Designing a nanobody against a bacterial cold-shock DNA-binding protein

The site on this bacterial cold-shock DNA-binding protein mixes two kinds of chemistry. Leucine, isoleucine, methionine and tyrosine side chains lie among charged residues on a surface of strands and loops, so a binder must cover greasy groups while leaving the charges with either water or a partner. The binder here is a nanobody (VHH). Every structure and outcome below is computed from modelled complexes, and none is measured.

Target sequence: MMQGKVKWFNNDKGYGFIEYDKLSDIFVHYSAIIKDGYKTLNEGAIVDFKLIETSKGLQAIDVVEQEMTTIK

Starting nanobody: QVQLAESGGGLVQAGGSLRLSCAASGRTERLYAAGWFRQAPGKERDFVAGIIWKTGGAYYADSVKGRFTITRDNYKNTLYLQMDSLKPEDTAVYYCKGLYINRSTSSLGEVWGQGTLVTVSS

The predicted pose of the binder on its target:
Amino acid sequence: MMQGKVKWFNNDKGYGFIEYDKLSDIFVHYSAIIKDGYKTLNEGAIVDFKLIETSKGLQAIDVVEQEMTTIK
Amino acid sequence: QVQLAESGGGLVQAGGSLRLSCAASGRTERLYAAGWFRQAPGKERDFVAGIIWKTGGAYYADSVKGRFTITRDNYKNTLYLQMDSLKPEDTAVYYCKGLYINRSTSSLGEVWGQGTLVTVSS
Repeated sequence: MMQGKVKWFNNDKGYGFIEYDKLSDIFVHYSAIIKDGYKTLNEGAIVDFKLIETSKGLQAIDVVEQEMTTIK
Repeated sequence: QVQLAESGGGLVQAGGSLRLSCAASGRTERLYAAGWFRQAPGKERDFVAGIIWKTGGAYYADSVKGRFTITRDNYKNTLYLQMDSLKPEDTAVYYCKGLYINRSTSSLGEVWGQGTLVTVSS
């Protein structure tokens, strides 16, 4: 299980990228998002995910956005 | 398991050049990306340059663009950093880093070399 921060996610195209390491961003398609309702990710949100190797490169799967928790 | 070993550091005058090498060994077919980082005294470890192993696509920190060139040799499993027009602010311990695919855990693992010191005198 890996953890990263959503770099950006384009709702119209249904994909985005997760910042994981300075050496590589990780592609995420909306179909890999585990979420009730409309499958999207918030820019800057922390996500947990797994990797799969595809012919087009590495992709995130089983992507879970961490809930926004108000500490105050 | 992937292991990395750096070499080529040393003392050089400003305006000079050095070439760093990073030899990868072990299960090198698992390498996905590799790159160079550096740490000056009292500073955090900063990104210098990276390369995607399969494609050879290279990218650089702004502070080294036009002066440093990252390359890799697939036959030798070796990563290189050619450093030209060196400045005193380039003085640091340079670390090689690799990202490798761990298919059993569906994740990326990371590996670091031990570092090689580069000192640029004015």

Numbering runs sequentially along each chain and follows no antibody scheme. At the start, binder F37, F47, Y59, K97 and L99 gather around L23 in a target loop. In CDR3, binder K97 and R103 form salt bridges with target D21 and E53, respectively, while binder L108 rests against target M2, Y20, L51 and L58. Each variant is compared with the parent sequence, meaning the best design so far, and its swaps carry forward only if it improves on that parent.

Model output for I to V at position 101 shows essentially unaltered binding. In CDR3, binder I101 touches target E53 and L58, whereas valine, one carbon smaller, reaches only E53. The contact with L58 seems to matter little in this setting, and the parent keeps isoleucine.

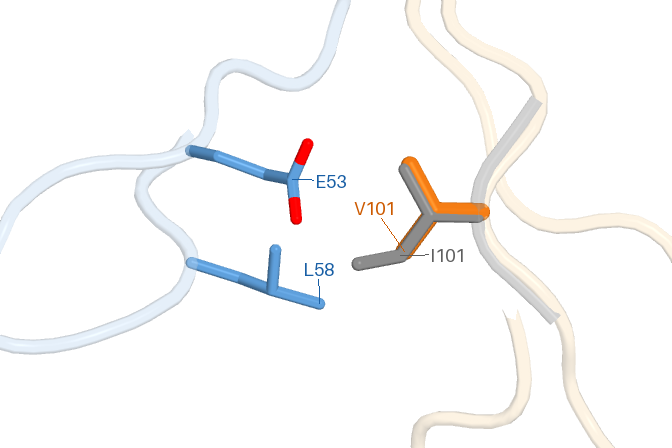
I to V at position 101 beside target E53 and L58, with the old side chain in gray, the new one in orange and target residues in blue. Here and below, any dashes link polar atoms that lie close in one sampled model; the text counts only contacts that most of the models share.

Should S to M at position 106 and S to T at position 107 be made, recognition of the target is predicted to improve. Binder S106 in CDR3 shares a backbone hydrogen bond with target L51, while methionine instead lies against target L51 and I52. Threonine keeps the contact that serine has with target M2, and binder I101 loses touch with target E53. Covering a hydrophobic stretch of strand plausibly explains the gain, though neither swap is tested alone. Both enter the parent sequence.

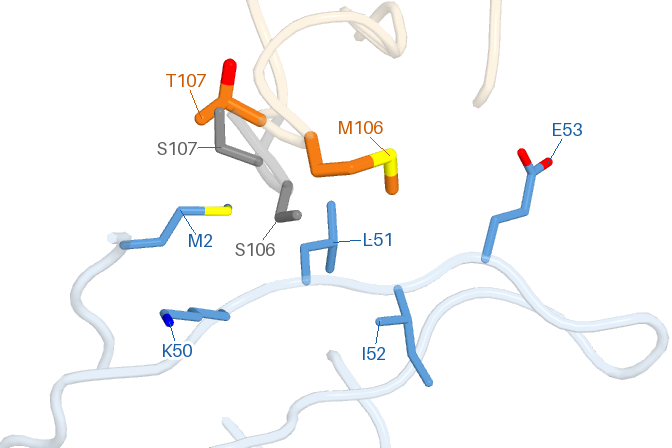
S to M at position 106 and S to T at position 107, with target M2, K50, L51, I52 and E53.

With R to Q at position 103, modelled binding weakens. The CDR3 arginine pairs with target E53, but glutamine, shorter and neutral, finds no lasting partner. The lost salt bridge is the likely cost, and arginine stays.

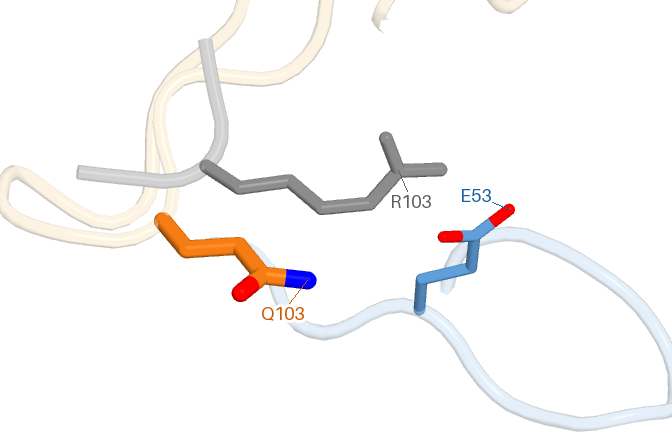
R to Q at position 103, with target E53.

Taken on its own, G to S at position 57 appears binding-neutral in the model. Neither residue at this CDR2 position makes a persistent contact with the target, so the added hydroxyl presumably has nothing to contribute. The parent sequence is unchanged.

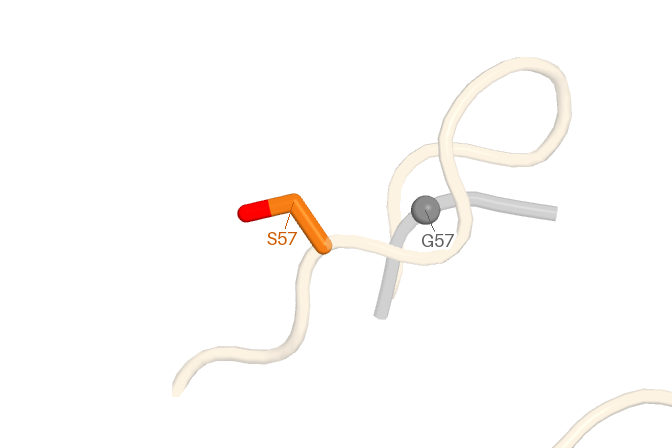
G to S at position 57, with no target residue near enough to draw.

For the variant with G to R at position 35 and T to V at position 107, predicted affinity sinks far below that of the parent sequence. Binder G35 in CDR1 only grazes target L23. Arginine lies against that leucine, forms a salt bridge with target D21 and hydrogen-bonds to target S24, while valine touches target M1 as well as M2.

The nanobody shifts, however. Binder M106 gains contacts with target K50, I61 and the L51 backbone, but binder A33 and F37 lose target L23, and F37 also loses target K22. The new contacts may come at the price of disturbing the fit around the target loop. Neither swap is kept.

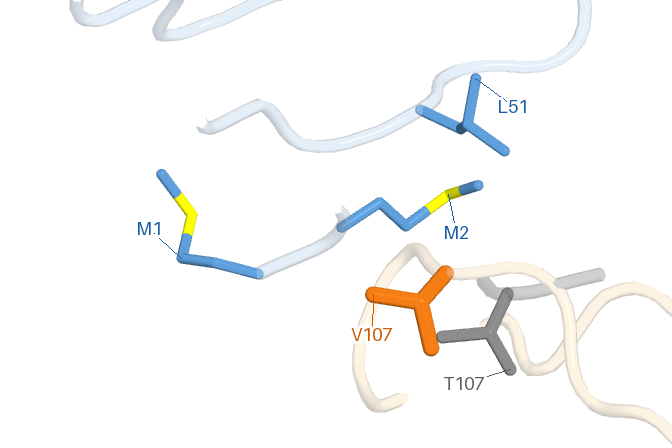
T to V at position 107, with target M1, M2 and L51.

The binder bearing G to T at position 35 and R to I at position 103 is predicted to underperform the parent sequence by a wide margin. No reliable binding arrangement emerges, so its contacts are unknown. Threonine adds bulk near target L23, and isoleucine cannot replace the salt bridge to target E53. Either could contribute, and both are dropped.

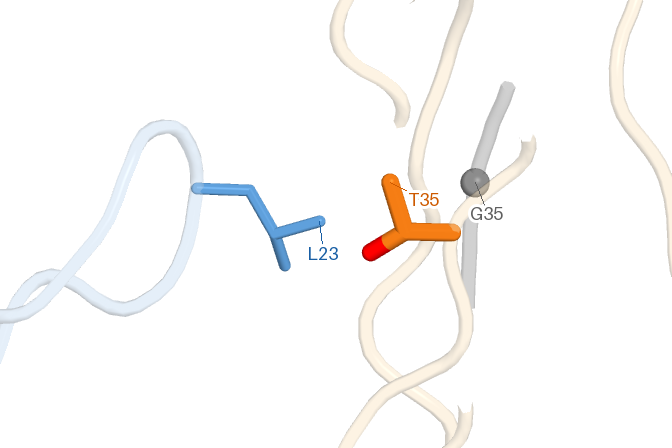
G to T at position 35, with target L23.

Model output for I to E at position 52 and M to W at position 106 shows severely impaired binding. The binder's own I52, in CDR2, brushes target L23, whereas glutamate makes no lasting contact. Tryptophan keeps methionine's contact with target I52 but loses target L51. A charge near a leucine and a rigid ring in place of a flexible chain are both plausible liabilities, and the parent stands.

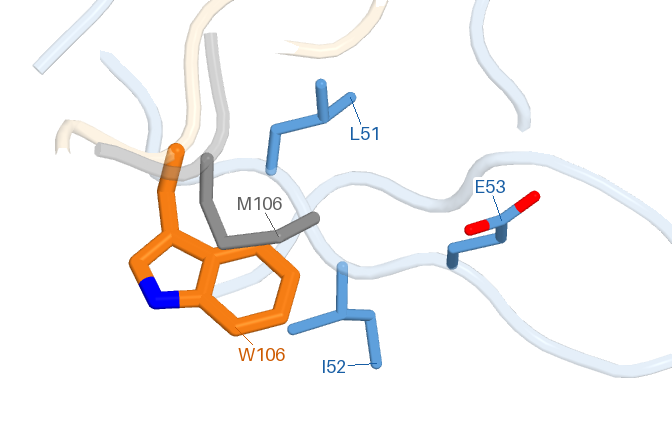
M to W at position 106, with target L51, I52 and E53.

Should A to L at position 33 and M to I at position 106 be made, recognition is expected to deteriorate sharply. In CDR1, leucine retains alanine's contact with target L23 and adds target S24. Isoleucine at 106 touches target L51 but gives up target I52, perhaps because it lacks methionine's reach. These modest changes do not readily explain so large a loss, and neither swap carries forward.

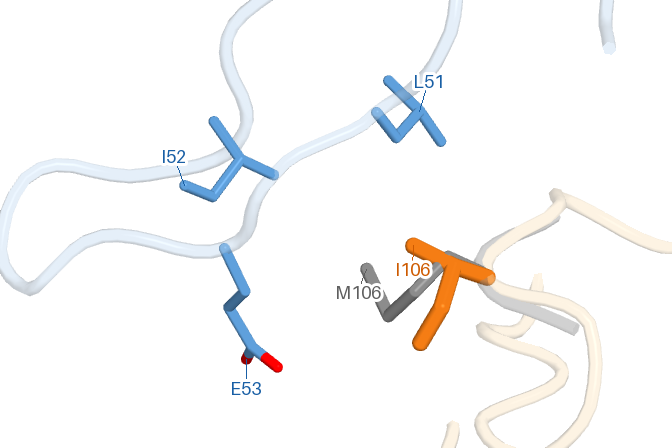
M to I at position 106, with target L51, I52 and E53.

With L to G at position 108, predicted binding weakens. The CDR3 leucine sits among target M2, Y20, L51 and L58, while glycine only skims M2, Y20 and L51. Binder I101 picks up target L51, but binder M106 loses it and binder A33 loses target L23. Removing the side chain probably leaves a hydrophobic patch poorly covered and may loosen the loop. Leucine stays.

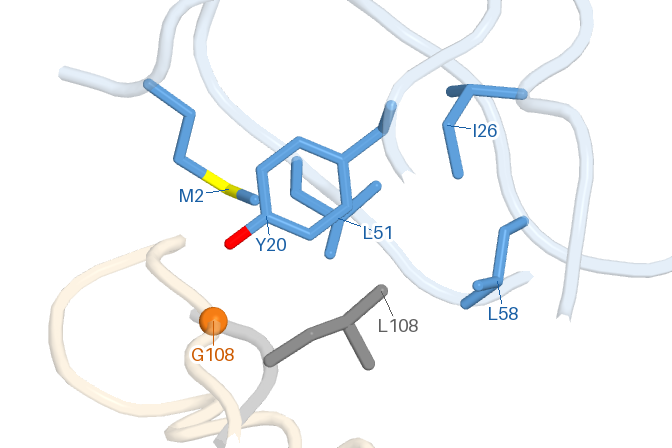
L to G at position 108, with target M2, Y20, I26, L51 and L58.

Taken on its own, G to F at position 50 appears to disfavor modelled binding strongly. This CDR2 glycine lies just within reach of target L23, and with phenylalanine the complex cannot be placed with confidence. The ring may fill space that the target leucine needs, although there are no dependable contacts to confirm this. Glycine is retained.

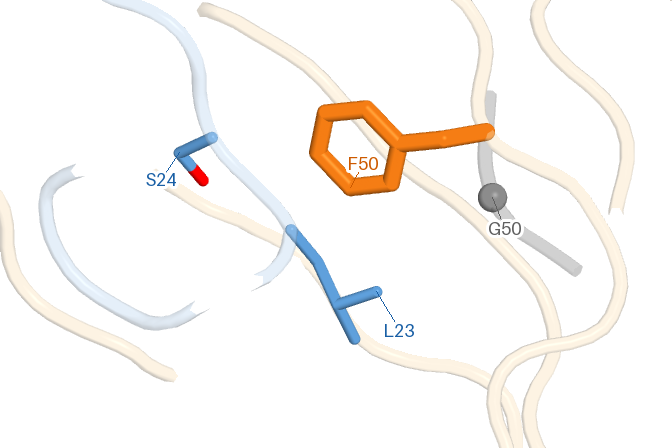
G to F at position 50, with target L23 and S24.

For the variant with K to R at position 97 and R to S at position 103, computed affinity falls far below that of the parent sequence. Arginine at 97 keeps the salt bridge to target D21 but loses lysine's contact with target L23, and serine gives up the bridge to target E53. Binder F37 comes away from target K22 and L23, while binder M106 trades target I52 for K50, I61 and the L51 backbone. A lost charge pair and a looser hold on the loop probably add up, and both swaps are discarded.

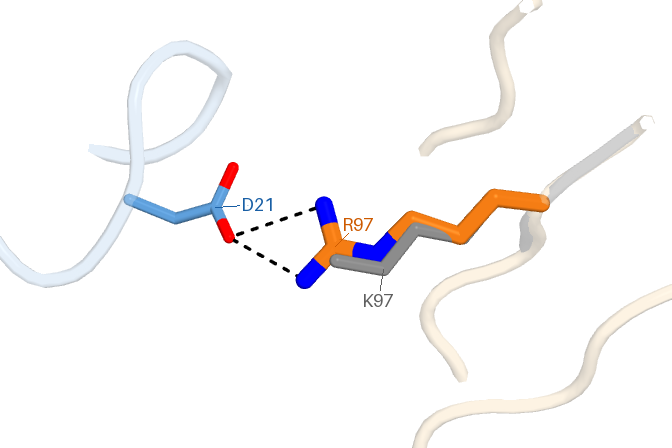
K to R at position 97 beside target D21, with the old binder laid onto the new pose.

The binder bearing A to R at position 33 and E to D at position 110 is predicted to outperform the parent sequence. Where alanine touches only target L23, arginine lies along target L23 and S24 and hydrogen-bonds to the L23 backbone. In CDR3, aspartate is shorter than glutamate but still puts a negative charge near target D21. The visible gains are at 33, though the shorter acid may also help. Both swaps join the parent sequence.

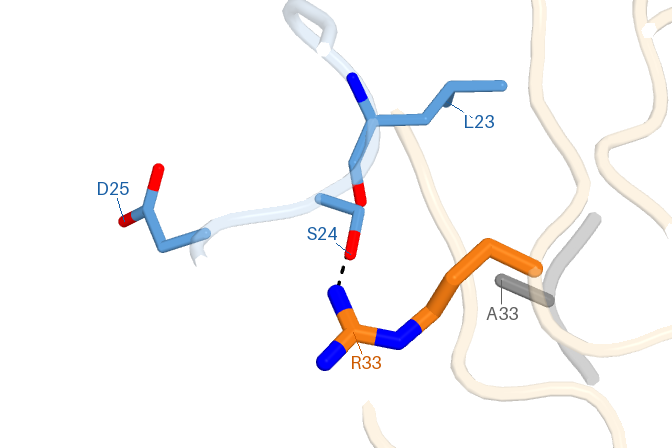
A to R at position 33, with target L23, S24 and D25.

Model output for L to V at position 99 shows greatly improved binding. Leucine at this CDR3 position presses on target D21 and L23, whereas valine contacts target Y20 and L23, exchanging a charged neighbor for an aromatic one. Binder Y32 gains contact with target S24 and a hydrogen bond to the target D25 backbone, and binder D110 gains a hydrogen bond to target Y20.

In return, binder R33 loses its hydrogen bond to target L23, and the binder L108 backbone loses its bond to target Y20. The smaller side chain seems to let the surrounding surfaces settle into a better fit, and this variant becomes the parent sequence.

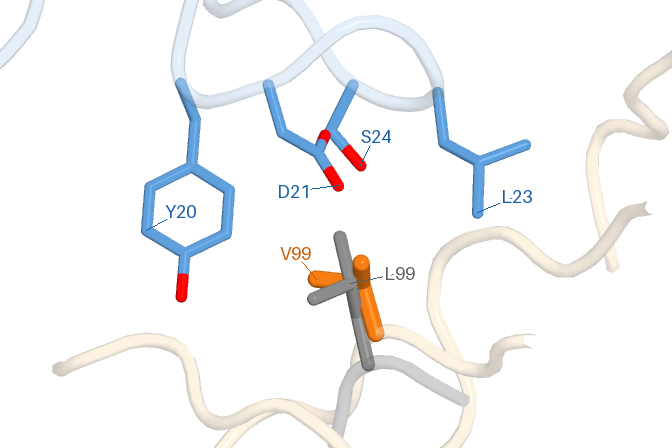
L to V at position 99, with target Y20, D21, L23 and S24.

Should G to D at position 50 and I to L at position 101 be made, recognition is predicted to deteriorate severely. In the parent, binder G50 grazes target L23 and binder I101 rests on target L58, but the variant has no trustworthy modelled arrangement to compare. A carboxylate crowded against L23 is a reasonable suspect, although the swap at 101 cannot be cleared. Neither is kept.

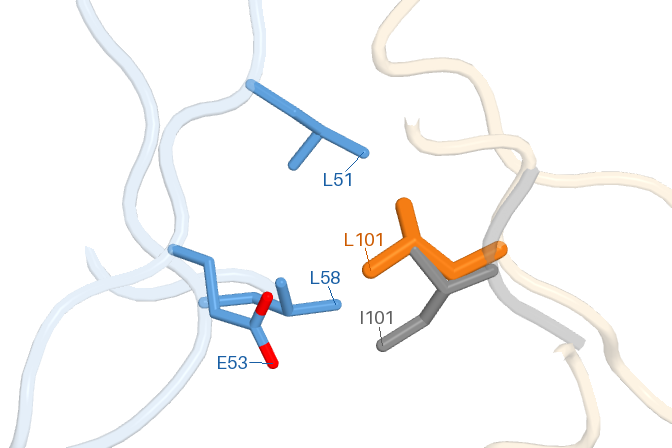
I to L at position 101, with target L51, E53 and L58.

With G to Q at position 35, computed binding weakens greatly. Glycine's faint contact with target L23 gives way to a complex with no well-defined placement. Arginine and threonine here also belong to much poorer variants, and this isolated swap supports the inference that there is little room for a side chain. Glycine stays.

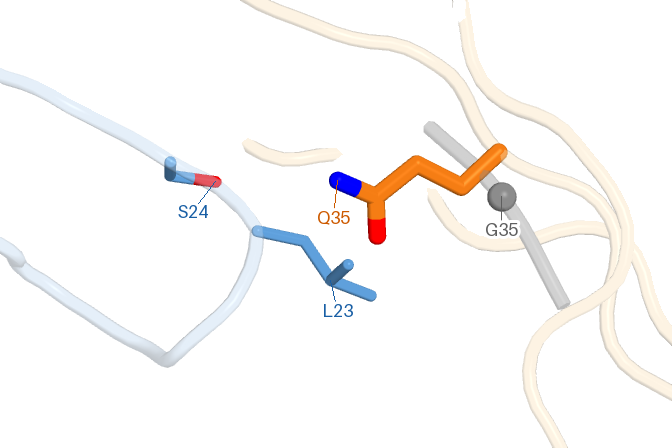
G to Q at position 35, with target L23 and S24.

Taken together, K to R at position 97 and G to W at position 109 appear to disfavor predicted binding strongly. Arginine preserves both the salt bridge to target D21 and the contact with target L23. Binder G109 in CDR3 brushes target Y20, while tryptophan finds no steady partner. Binder R30 gains a salt bridge to target E53 and binder D110 moves away from the like charge of target D21, but target Y20 loses its contact with binder V99 and its hydrogen bond with D110. The disruption around Y20 may outweigh the electrostatic gains, and the parent stands.

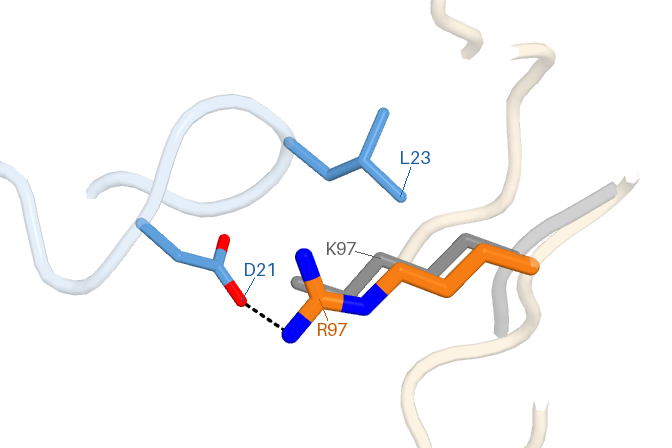
K to R at position 97, with target D21 and L23.

For the variant with Y to R at position 32 and R to F at position 33, expected affinity drops below that of the parent sequence. Binder Y32 in CDR1 touches target S24, I26 and L58 and hydrogen-bonds to the target D25 backbone. Arginine keeps only L58 and adds a salt bridge to target E53, while phenylalanine at 33 holds target L23 and S24 and extends to I26 and L58.

Binder I101 moves from target L58 to L51 and E53. Target Y20 regains its hydrogen bond with the binder L108 backbone, but loses its bond with binder D110 and its contact with binder V99. The losses at target D25 and Y20 may cost more than the new contacts return, and neither swap is adopted.

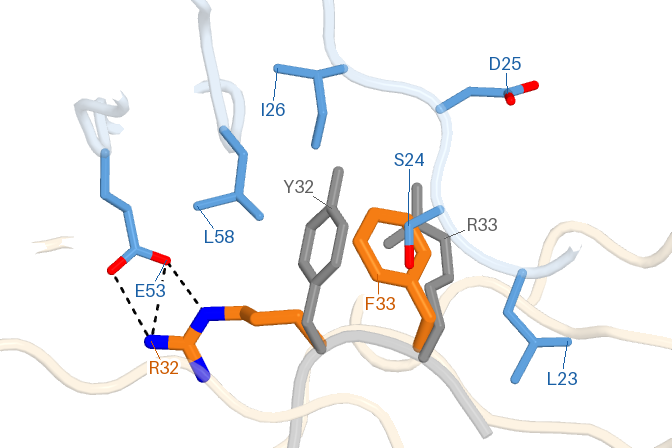
Y to R at position 32 and R to F at position 33, with target L23, S24, D25, I26, E53 and L58.

The best design overall carries A to R at position 33, L to V at position 99, S to M at position 106, S to T at position 107 and E to D at position 110. It is predicted to bind far better than the starting nanobody, and its interface is modelled with confidence.

Final sequence: QVQLAESGGGLVQAGGSLRLSCAASGRTERLYRAGWFRQAPGKERDFVAGIIWKTGGAYYADSVKGRFTITRDNYKNTLYLQMDSLKPEDTAVYYCKGVYINRSTMTLGDVWGQGTLVTVSS

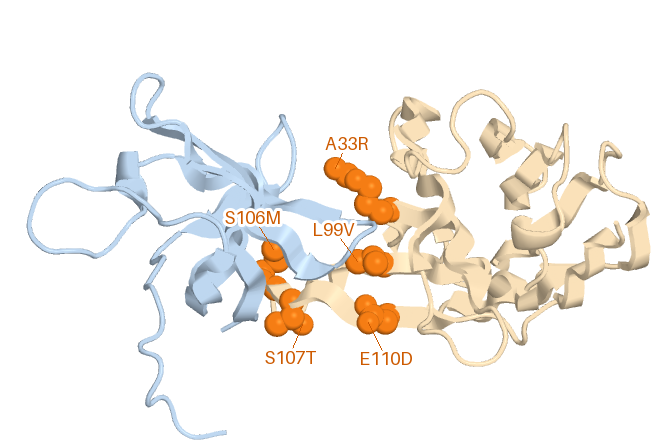
The whole final complex, with the target in pale blue, the binder in pale orange and the side chains that differ from the start as orange spheres.

The predictions favor a binder that surrounds target L23 without crowding it. Aromatic binder residues F37, F47 and Y59 line that site along with R33, K97 and V99, while glycines at 35 and 50 appear to leave the necessary room. Valine in place of leucine at 99 is the clearest single gain, and it comes with hydrogen bonds from binder Y32 to the target D25 backbone and from binder D110 to target Y20.

Along the target strands, the models favor a hydrophobic leucine at binder position 108 and a flexible methionine at 106 that spans target L51 and I52. That methionine is supported as a gain only together with threonine at 107, just as arginine at 33 is only together with aspartate at 110. The target's acids are met by positive side chains, with binder K97 at target D21 and binder R103 at target E53. Serine at 57 and valine at 101 are tolerated. The predictions argue against adding side chains at 35 or 50, removing the charge at 103, stripping the leucine from 108, or accepting a new salt bridge at the expense of the fit around target L23 and Y20.